# Substitutions in a minibinder against an SH3 domain-containing protein

The binder covers a surface of strands and loops on an SH3 domain-containing protein, where aromatic and aliphatic side chains lie among polar groups and exposed backbone. All structures and changes in binding here come from computation, not experiment.

Target: MVNEHADQGGFKDRGLEVMSAPGDGPGGKMMTVRSRIAATFAVASLTLVFVGQSHATVFAAWQVANVPFGDTLNVRKYPSGTSQKQAAYPNGTVLQMTGRCTGGINLLDIANQPAWKQQQTVRYRWCEVWHDPAKNGAFVTGWAYGKYITPY

Starting binder, 90 residues: MEEAIERLEELVERFERLKRKPKISREELIELVEEVKELTSPAMEEQFDRMLAFLRNKDPSEEQLKDAFRSAYSHAVMLLAAVEAARAQQ

Predicted structure:
């Protein structure tokens, strides 16, 4: 499983090019000082090491899944199917989890479980997310039904 | 792995220091959100880009600053927990 963020980082690569030595002249040798300025790769890759590919069970993000084709998952103001709808998202939408779900569940407390078991644990719960329903960058919390989210 | 944990620990500490201040500095929050965006999945970049644009361009209210803080801080805590869990399973 390849993490999509394997080489993405907000740290700018300050890498200077690896400078090749100038080519040798035909009549003599010059000692060429190669200067390598390795960019400090300050991007903390959250890429899971795939040798043994079951290392992280905590998922900072979950995704909308198992909504019927053509339909969407509502995110609501309160954890209730009759609560005001804030937004709706199709399958594949990735959501920031606050970690809080109803029934006293905290996602950090179940993080030592495999992803399928985490999903089963929240299946009949409402889980809190951060999102911007107006797509204007003003984030608010809302609640998504756990049946339709799975670890990303 | 150790480097990622160290960076995330430092980031979470910076959020916690900002939380203890009587007011949230918009400029400091922008710096923290930029780092969260760098460390998180590419799938989250658009959301954090929208948050950054809002913080930079829309003169957010105190409540809006608190919401952005809580969102980004919550995400940073979850990222740290993910990397720590991966290390514990080595």
């Amino acid at each position: 499983m390849v993490n999509e963020h394997a080489d993405q980082g907000g740290f700018k690569d300050r890498g200077l090019e690896v400078m090749s030595a100038p080519g040798d002249g035909p009549g003599g040798k010059m000692m060429t000082v190669r200067s390598r300025i390795a960019a400090t790769f300050a991007v903390a890759s959250l890429t899971l090491v795939f040798v043994g590919q079951s290392h992280a069970t905590v998922f900072a993000a979950w995704q909308v899944a198992n909504v019927p084709f053509g339909d969407t998952l509502n995110v609501r103001k309160y954890p209730s199917g009759t609560s005001q709808k804030q937004a709706a998202y199709p399958n594949g939408t990735v959501l920031q989890m606050t970690g809080r779900c109803t029934g006293g569940i905290n996602l950090l407390d179940i993080a030592n479980q495999p992803a399928w078991k985490q999903q089963q644990t929240v299946r009949y719960r409402w889980c809190e997310v951060w999102h911007d329903p107006a797509k204007n960058g003003a984030f608010v919390t809302g609640w998504a039904y756990g049946k339709y989210i799975t670890p990303y | 792995m150790e480097e990622a944990i160290e960076r995330l620990e430092e980031l979470v500490e910076r959020f916690e220091r900002l939380k203890r201040k009587p007011k949230i500095s918009r400029e400091e929050l922008i710096e923290l959100v930029e780092e969260v965006k760098e460390l998180t999945s590419p799938a989250m970049e658009e959301q954090f880009d929208r948050m950054l644009a809002f913080l930079r361009n829309k003169d957010p209210s105190e409540e809006q600053l608190k919401d952005a803080f809580r969102s980004a801080y919550s995400h940073a805590v979850m990222l740290l927990a993910a990397v720590e869990a991966a290390r514990a399973q080595q």

Binder helix 3 runs past target V94, D132 and F139, while helix 4 covers target Q96, W130 and L108. Each mutant is made from, and compared with, the working design, meaning the best so far. Substitutions are always in the binder.

## R50->L

Can leucine replace this helix 3 arginine?

Prediction: Binding is greatly impaired. R50 forms a salt bridge with target D132 and lies against K135, whereas leucine only grazes D132 and G137. Losing the charge pair is the likely cause.

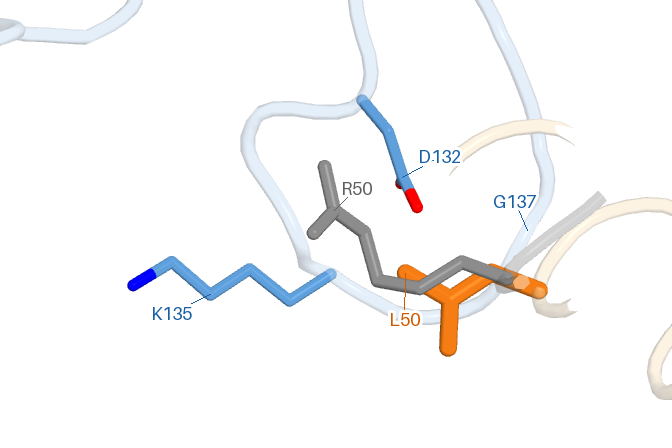
R50->L beside target D132, K135 and G137, with the old side chain gray, the new one orange and target residues blue. Only one of the repeated predictions is pictured each time, with dashes for its possible hydrogen bonds; the text follows the consensus of the predictions, so the two can differ.

## R7->Y, E45->D and F54->Y

What follows from two tyrosines and a shorter acid?

Prediction: Together they impair binding severely. In helix 1, Y7 loses arginine's hydrogen bond to the backbone of target A42. Position 45 stays out of contact, and Y54 keeps phenylalanine's partners, target G137 and A138. Binder S74 also loses its backbone partner, target T98. No single substitution can be blamed.

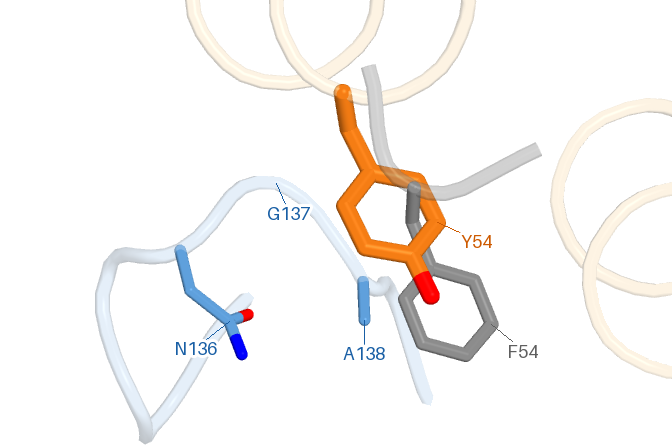
F54->Y with target N136, G137 and A138.

## M51->F

Does an aromatic ring suit this helix 3 position?

Prediction: The ring impairs binding sharply. M51 rests against target F139, but the mutant cannot be placed reliably on the target. A rigid ring may not fit where a flexible chain does.

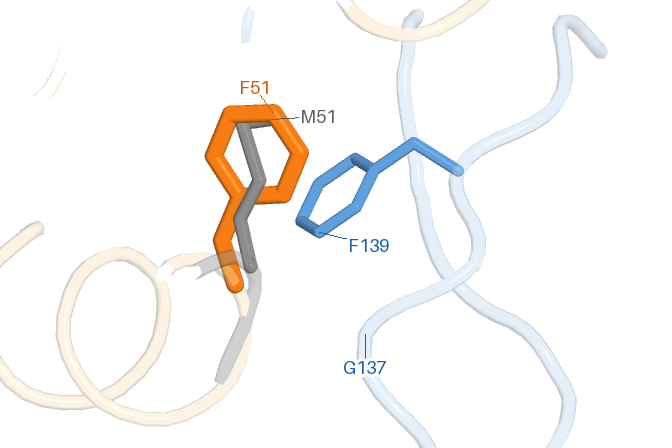
M51->F, overlaid on the earlier pose, near target G137 and F139.

## T40->Y

What does tyrosine do in the loop before helix 3?

Prediction: It greatly impairs binding. T40 has no lasting target contact, and tyrosine just brushes target A60. The binder moves and gains contacts with target F59 and N136, which leaves the loss unexplained.

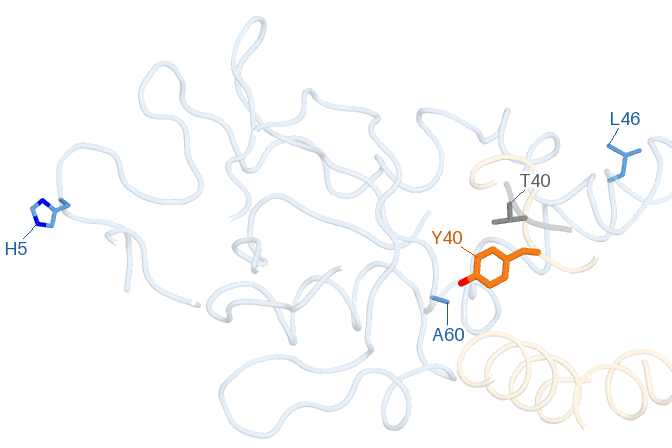
T40->Y with target H5, L46 and A60.

## R7->K, E35->D and R50->Q

Are these mild substitutions tolerated together?

Prediction: No, binding is heavily impaired. R7 normally bonds to target A42, R50 pairs with target D132, and E35 in helix 2 has no target partner. The mutant's placement is uncertain. Glutamine, like leucine, cannot form the salt bridge, though the other substitutions may contribute.

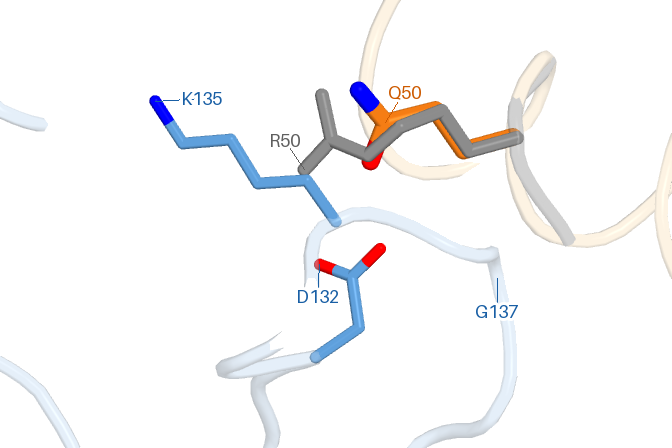
R50->Q, overlaid on the earlier pose, near target D132, K135 and G137.

## A43->R

How does arginine fare early in helix 3?

Prediction: It causes a large impairment of binding. A43 sits against target V94 and Y152, and with arginine no dependable binding arrangement emerges. A long, charged chain may suit this largely hydrophobic spot poorly.

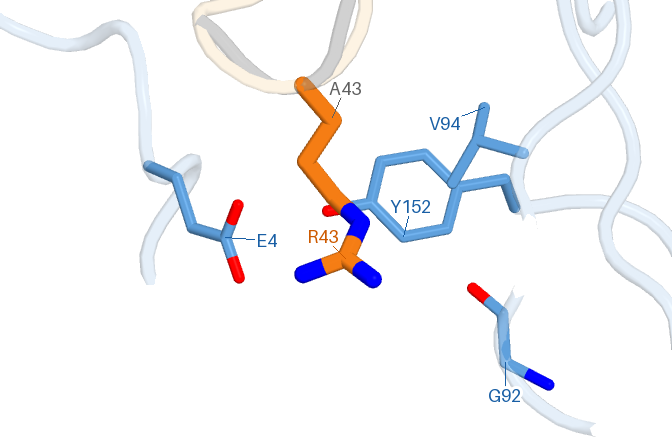
A43->R, overlaid on the earlier pose, near target E4, G92, V94 and Y152.

## M51->R

What about arginine in place of this methionine?

Prediction: Binding improves. R51 keeps methionine's contact with target F139 and adds a hydrogen bond to target Q96, probably because it combines a flexible stem with a polar tip. As the binder resettles, its R50 lies closer against target D132, and its S71 bonds to Q96 through backbone instead. This mutant becomes the working design.

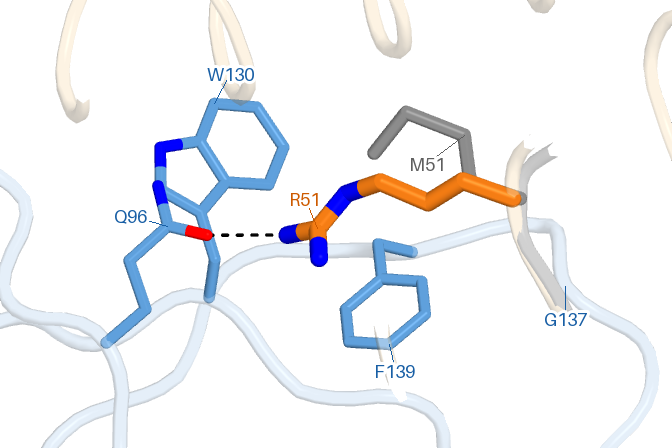
M51->R with target Q96, W130, G137 and F139, the old binder overlaid on the new pose.

## F54->L

Does this helix 3 position need its ring?

Prediction: Binding is essentially unchanged. Leucine covers target G137 and A138 as phenylalanine does, although the binder sits differently. A nonaromatic hydrophobic group seems sufficient, but F54 stays.

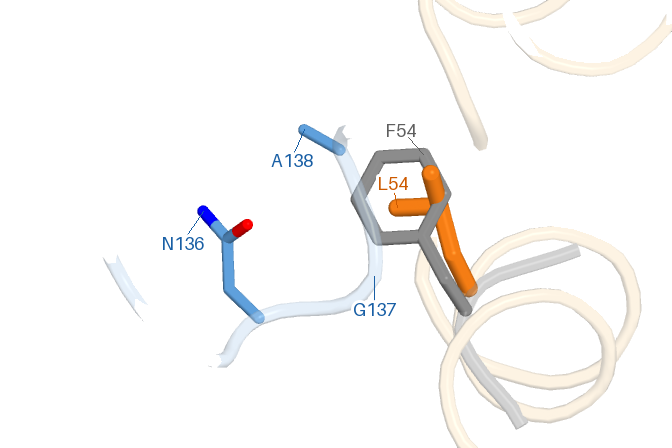
F54->L with target N136, G137 and A138, the old binder overlaid on the new pose.

## F54->I

Does isoleucine behave like leucine here?

Prediction: No, it impairs binding. Contact moves from target G137 and A138 to N136 and G137. Binder R50 loses its packing against target D132, although S74 gains a hydrogen bond to target W130. Branching next to the backbone may fit this loop less well.

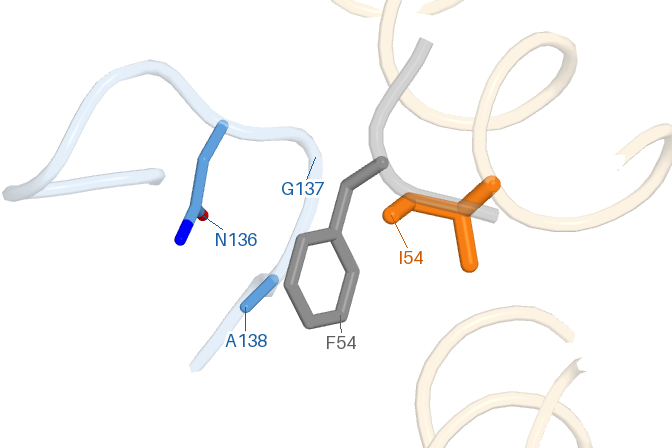
F54->I with target N136, G137 and A138.

## E6->W

What does tryptophan do on helix 1?

Prediction: Binding stays about level. Neither glutamate nor tryptophan holds a contact with the target, so the added hydrophobic surface apparently goes unused.

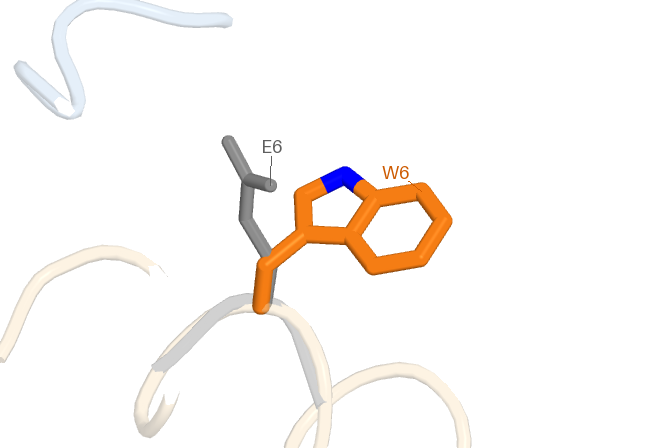
E6->W, the old binder overlaid on the new pose, with no target residue near enough to show.

## A81->Y

How does a larger side chain fare late in helix 4?

Prediction: It makes little difference to binding. Alanine scarcely reaches target L108, while tyrosine lies against it and target P26 and G27. The wider contact brings no evident benefit, so A81 stays.

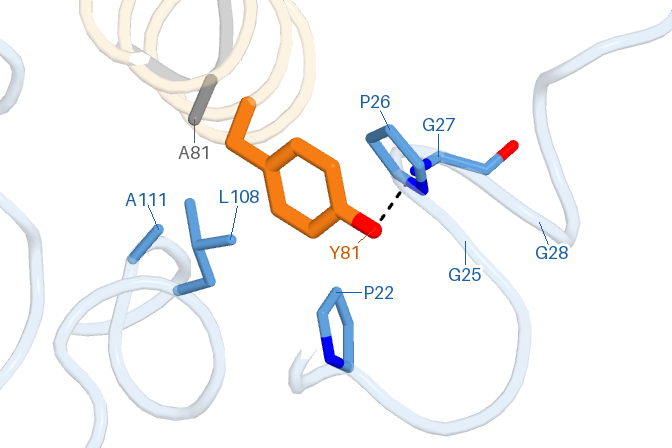
A81->Y with target P22, G25, P26, G27, G28, L108 and A111.

## S71->A, Y73->L and S74->D

What happens when the middle of helix 4 changes?

Prediction: The combination improves binding. A71 keeps serine's backbone hydrogen bond to target Q96 and its contact with W130, while position 73 remains without a target partner. S74 only skims the target in the working design, but D74 meets target T98 and hydrogen bonds to W130. A carboxylate is a good acceptor for the indole NH, though no mutant isolates its contribution. All three substitutions enter the working design.

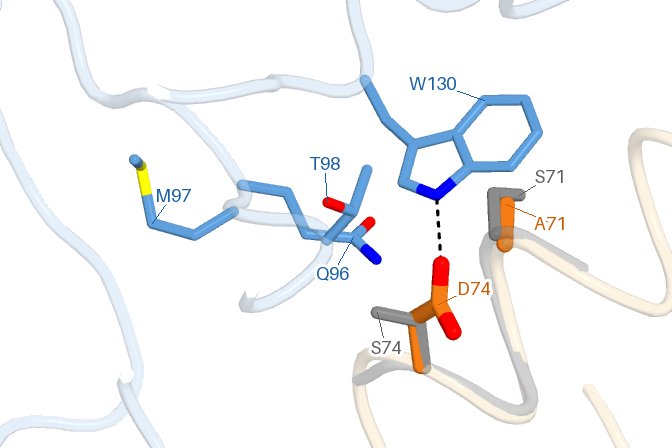
S74->D and S71->A with target Q96, M97, T98 and W130, the old binder overlaid on the new pose.

## A43->H

How does histidine do at position 43?

Prediction: Binding hardly changes. Histidine leans on target Y152 just as alanine does. Size alone therefore seems unlikely to explain arginine's result, though that came from the starting design.

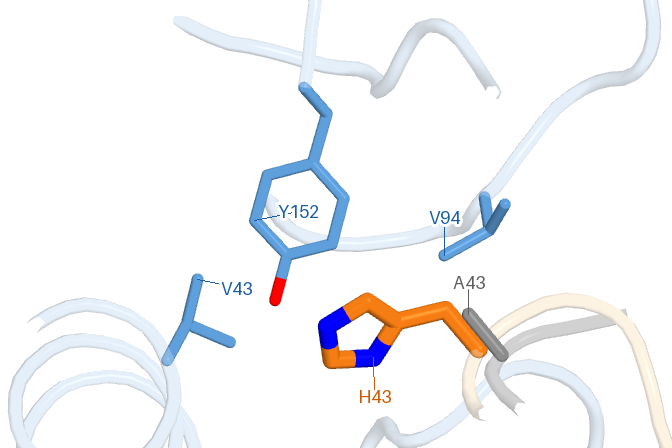
A43->H with target V43, V94 and Y152.

## A43->H, D67->N and M78->F

What if two helix 4 substitutions accompany that histidine?

Prediction: The set neither improves nor impairs binding appreciably. H43 adds a hydrogen bond to target Y152, and N67 retains contact with target W130. F78 extends methionine's reach from target L107 and L108 to F59, A60 and G99. However, binder D74, V77 and A85 lose contact with target T98, L108 and N112 respectively, so gains and losses may cancel.

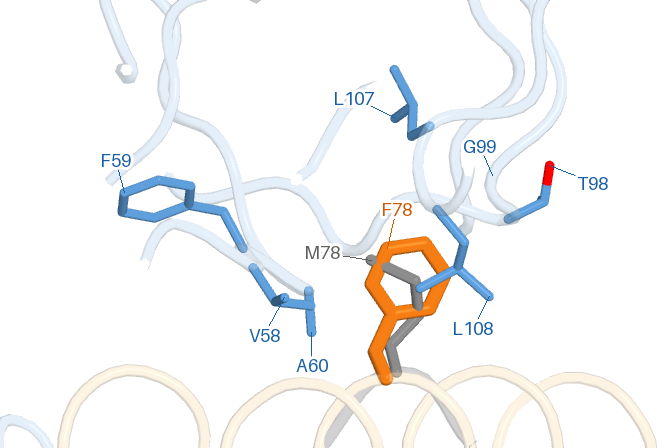
M78->F with target V58, F59, A60, T98, G99, L107 and L108, the old binder overlaid on the new pose.

## Q64->M, D74->A and A85->F

How does a more hydrophobic helix 4 fare?

Prediction: Binding is strongly impaired. M64 loses glutamine's faint contact with target A138, while F85 touches target A111 as well as N112. A74 gives up the hydrogen bond to target W130 and the contact with T98. Binder R50 also loses packing against target D132 and F139. Removing D74 is a plausible cause, but is not tested alone.

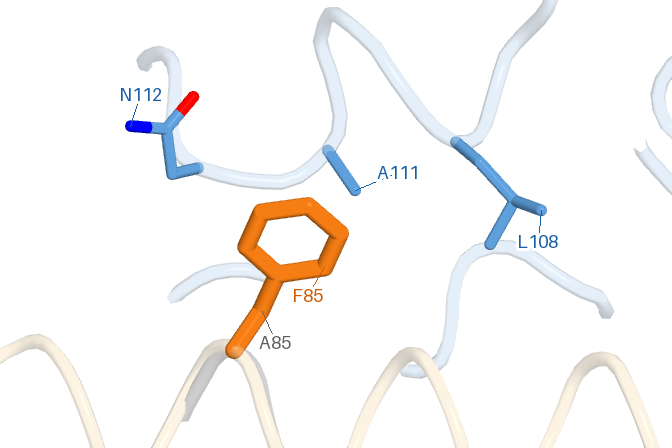
A85->F with target L108, A111 and N112.

## D67->N

Does the charge at this helix 4 position matter?

Prediction: Binding is much the same without it. Both side chains rest against target W130, suggesting that this contact depends more on shape than on charge.

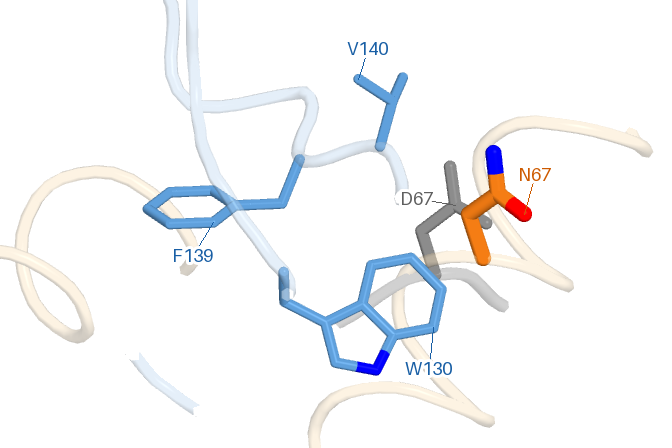
D67->N with target W130, F139 and V140.

## Q47->I

Can a hydrophobic residue replace this helix 3 glutamine?

Prediction: The swap leaves binding about where it was. Q47 hydrogen bonds to the backbone of target V94 and touches F139, while isoleucine makes nonpolar contact with both. That packing may offset the lost bond, and Q47 stays.

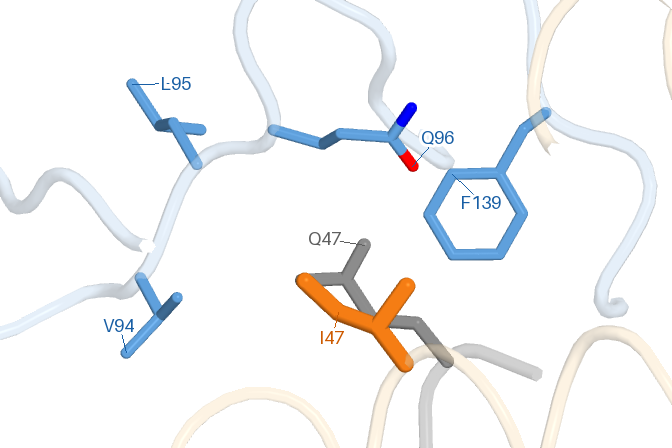
Q47->I with target V94, L95, Q96 and F139.

## The final design

The best design carries M51->R, S71->A, Y73->L and S74->D. It is predicted to bind far better than the starting binder, and its modelled interface is a confident one.

Final binder: MEEAIERLEELVERFERLKRKPKISREELIELVEEVKELTSPAMEEQFDRRLAFLRNKDPSEEQLKDAFRAALDHAVMLLAAVEAARAQQ

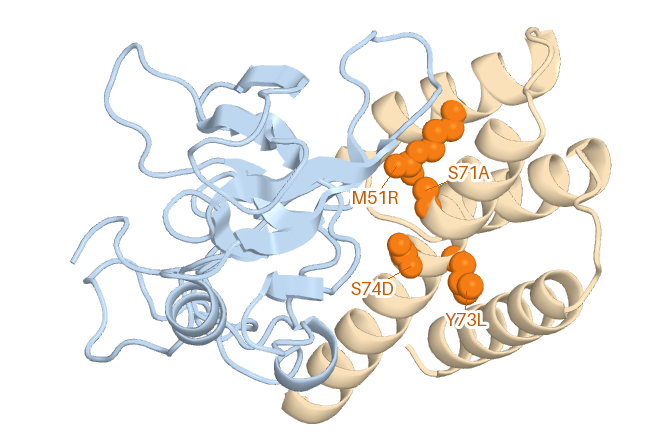
The final complex, with the target pale blue, the binder pale orange and side chains that differ from the start as orange spheres.

## What this target wants

On binder helix 3, the predictions favor arginine at 50, to pair with target D132, and arginine at 51, to lie against target F139 while bonding to Q96. Position 54 takes phenylalanine or leucine over the target's G137 and A138. Alanine or histidine suits 43, and glutamine or isoleucine suits 47.

On helix 4, they favor A71 and D74 beside target Q96 and W130, although the evidence comes from combined substitutions that also include L73. Position 67 accepts aspartate or asparagine against W130, and V77 and M78 supply hydrophobic contact with target L108.

The predictions argue against removing the charge at binder position 50, and against Y40, R43, F51 and I54. Extra bulk at 6 or 81 brings no expected gain. Overall, they favor polar groups matched to the target's own, beside a hydrophobic surface that fits without crowding.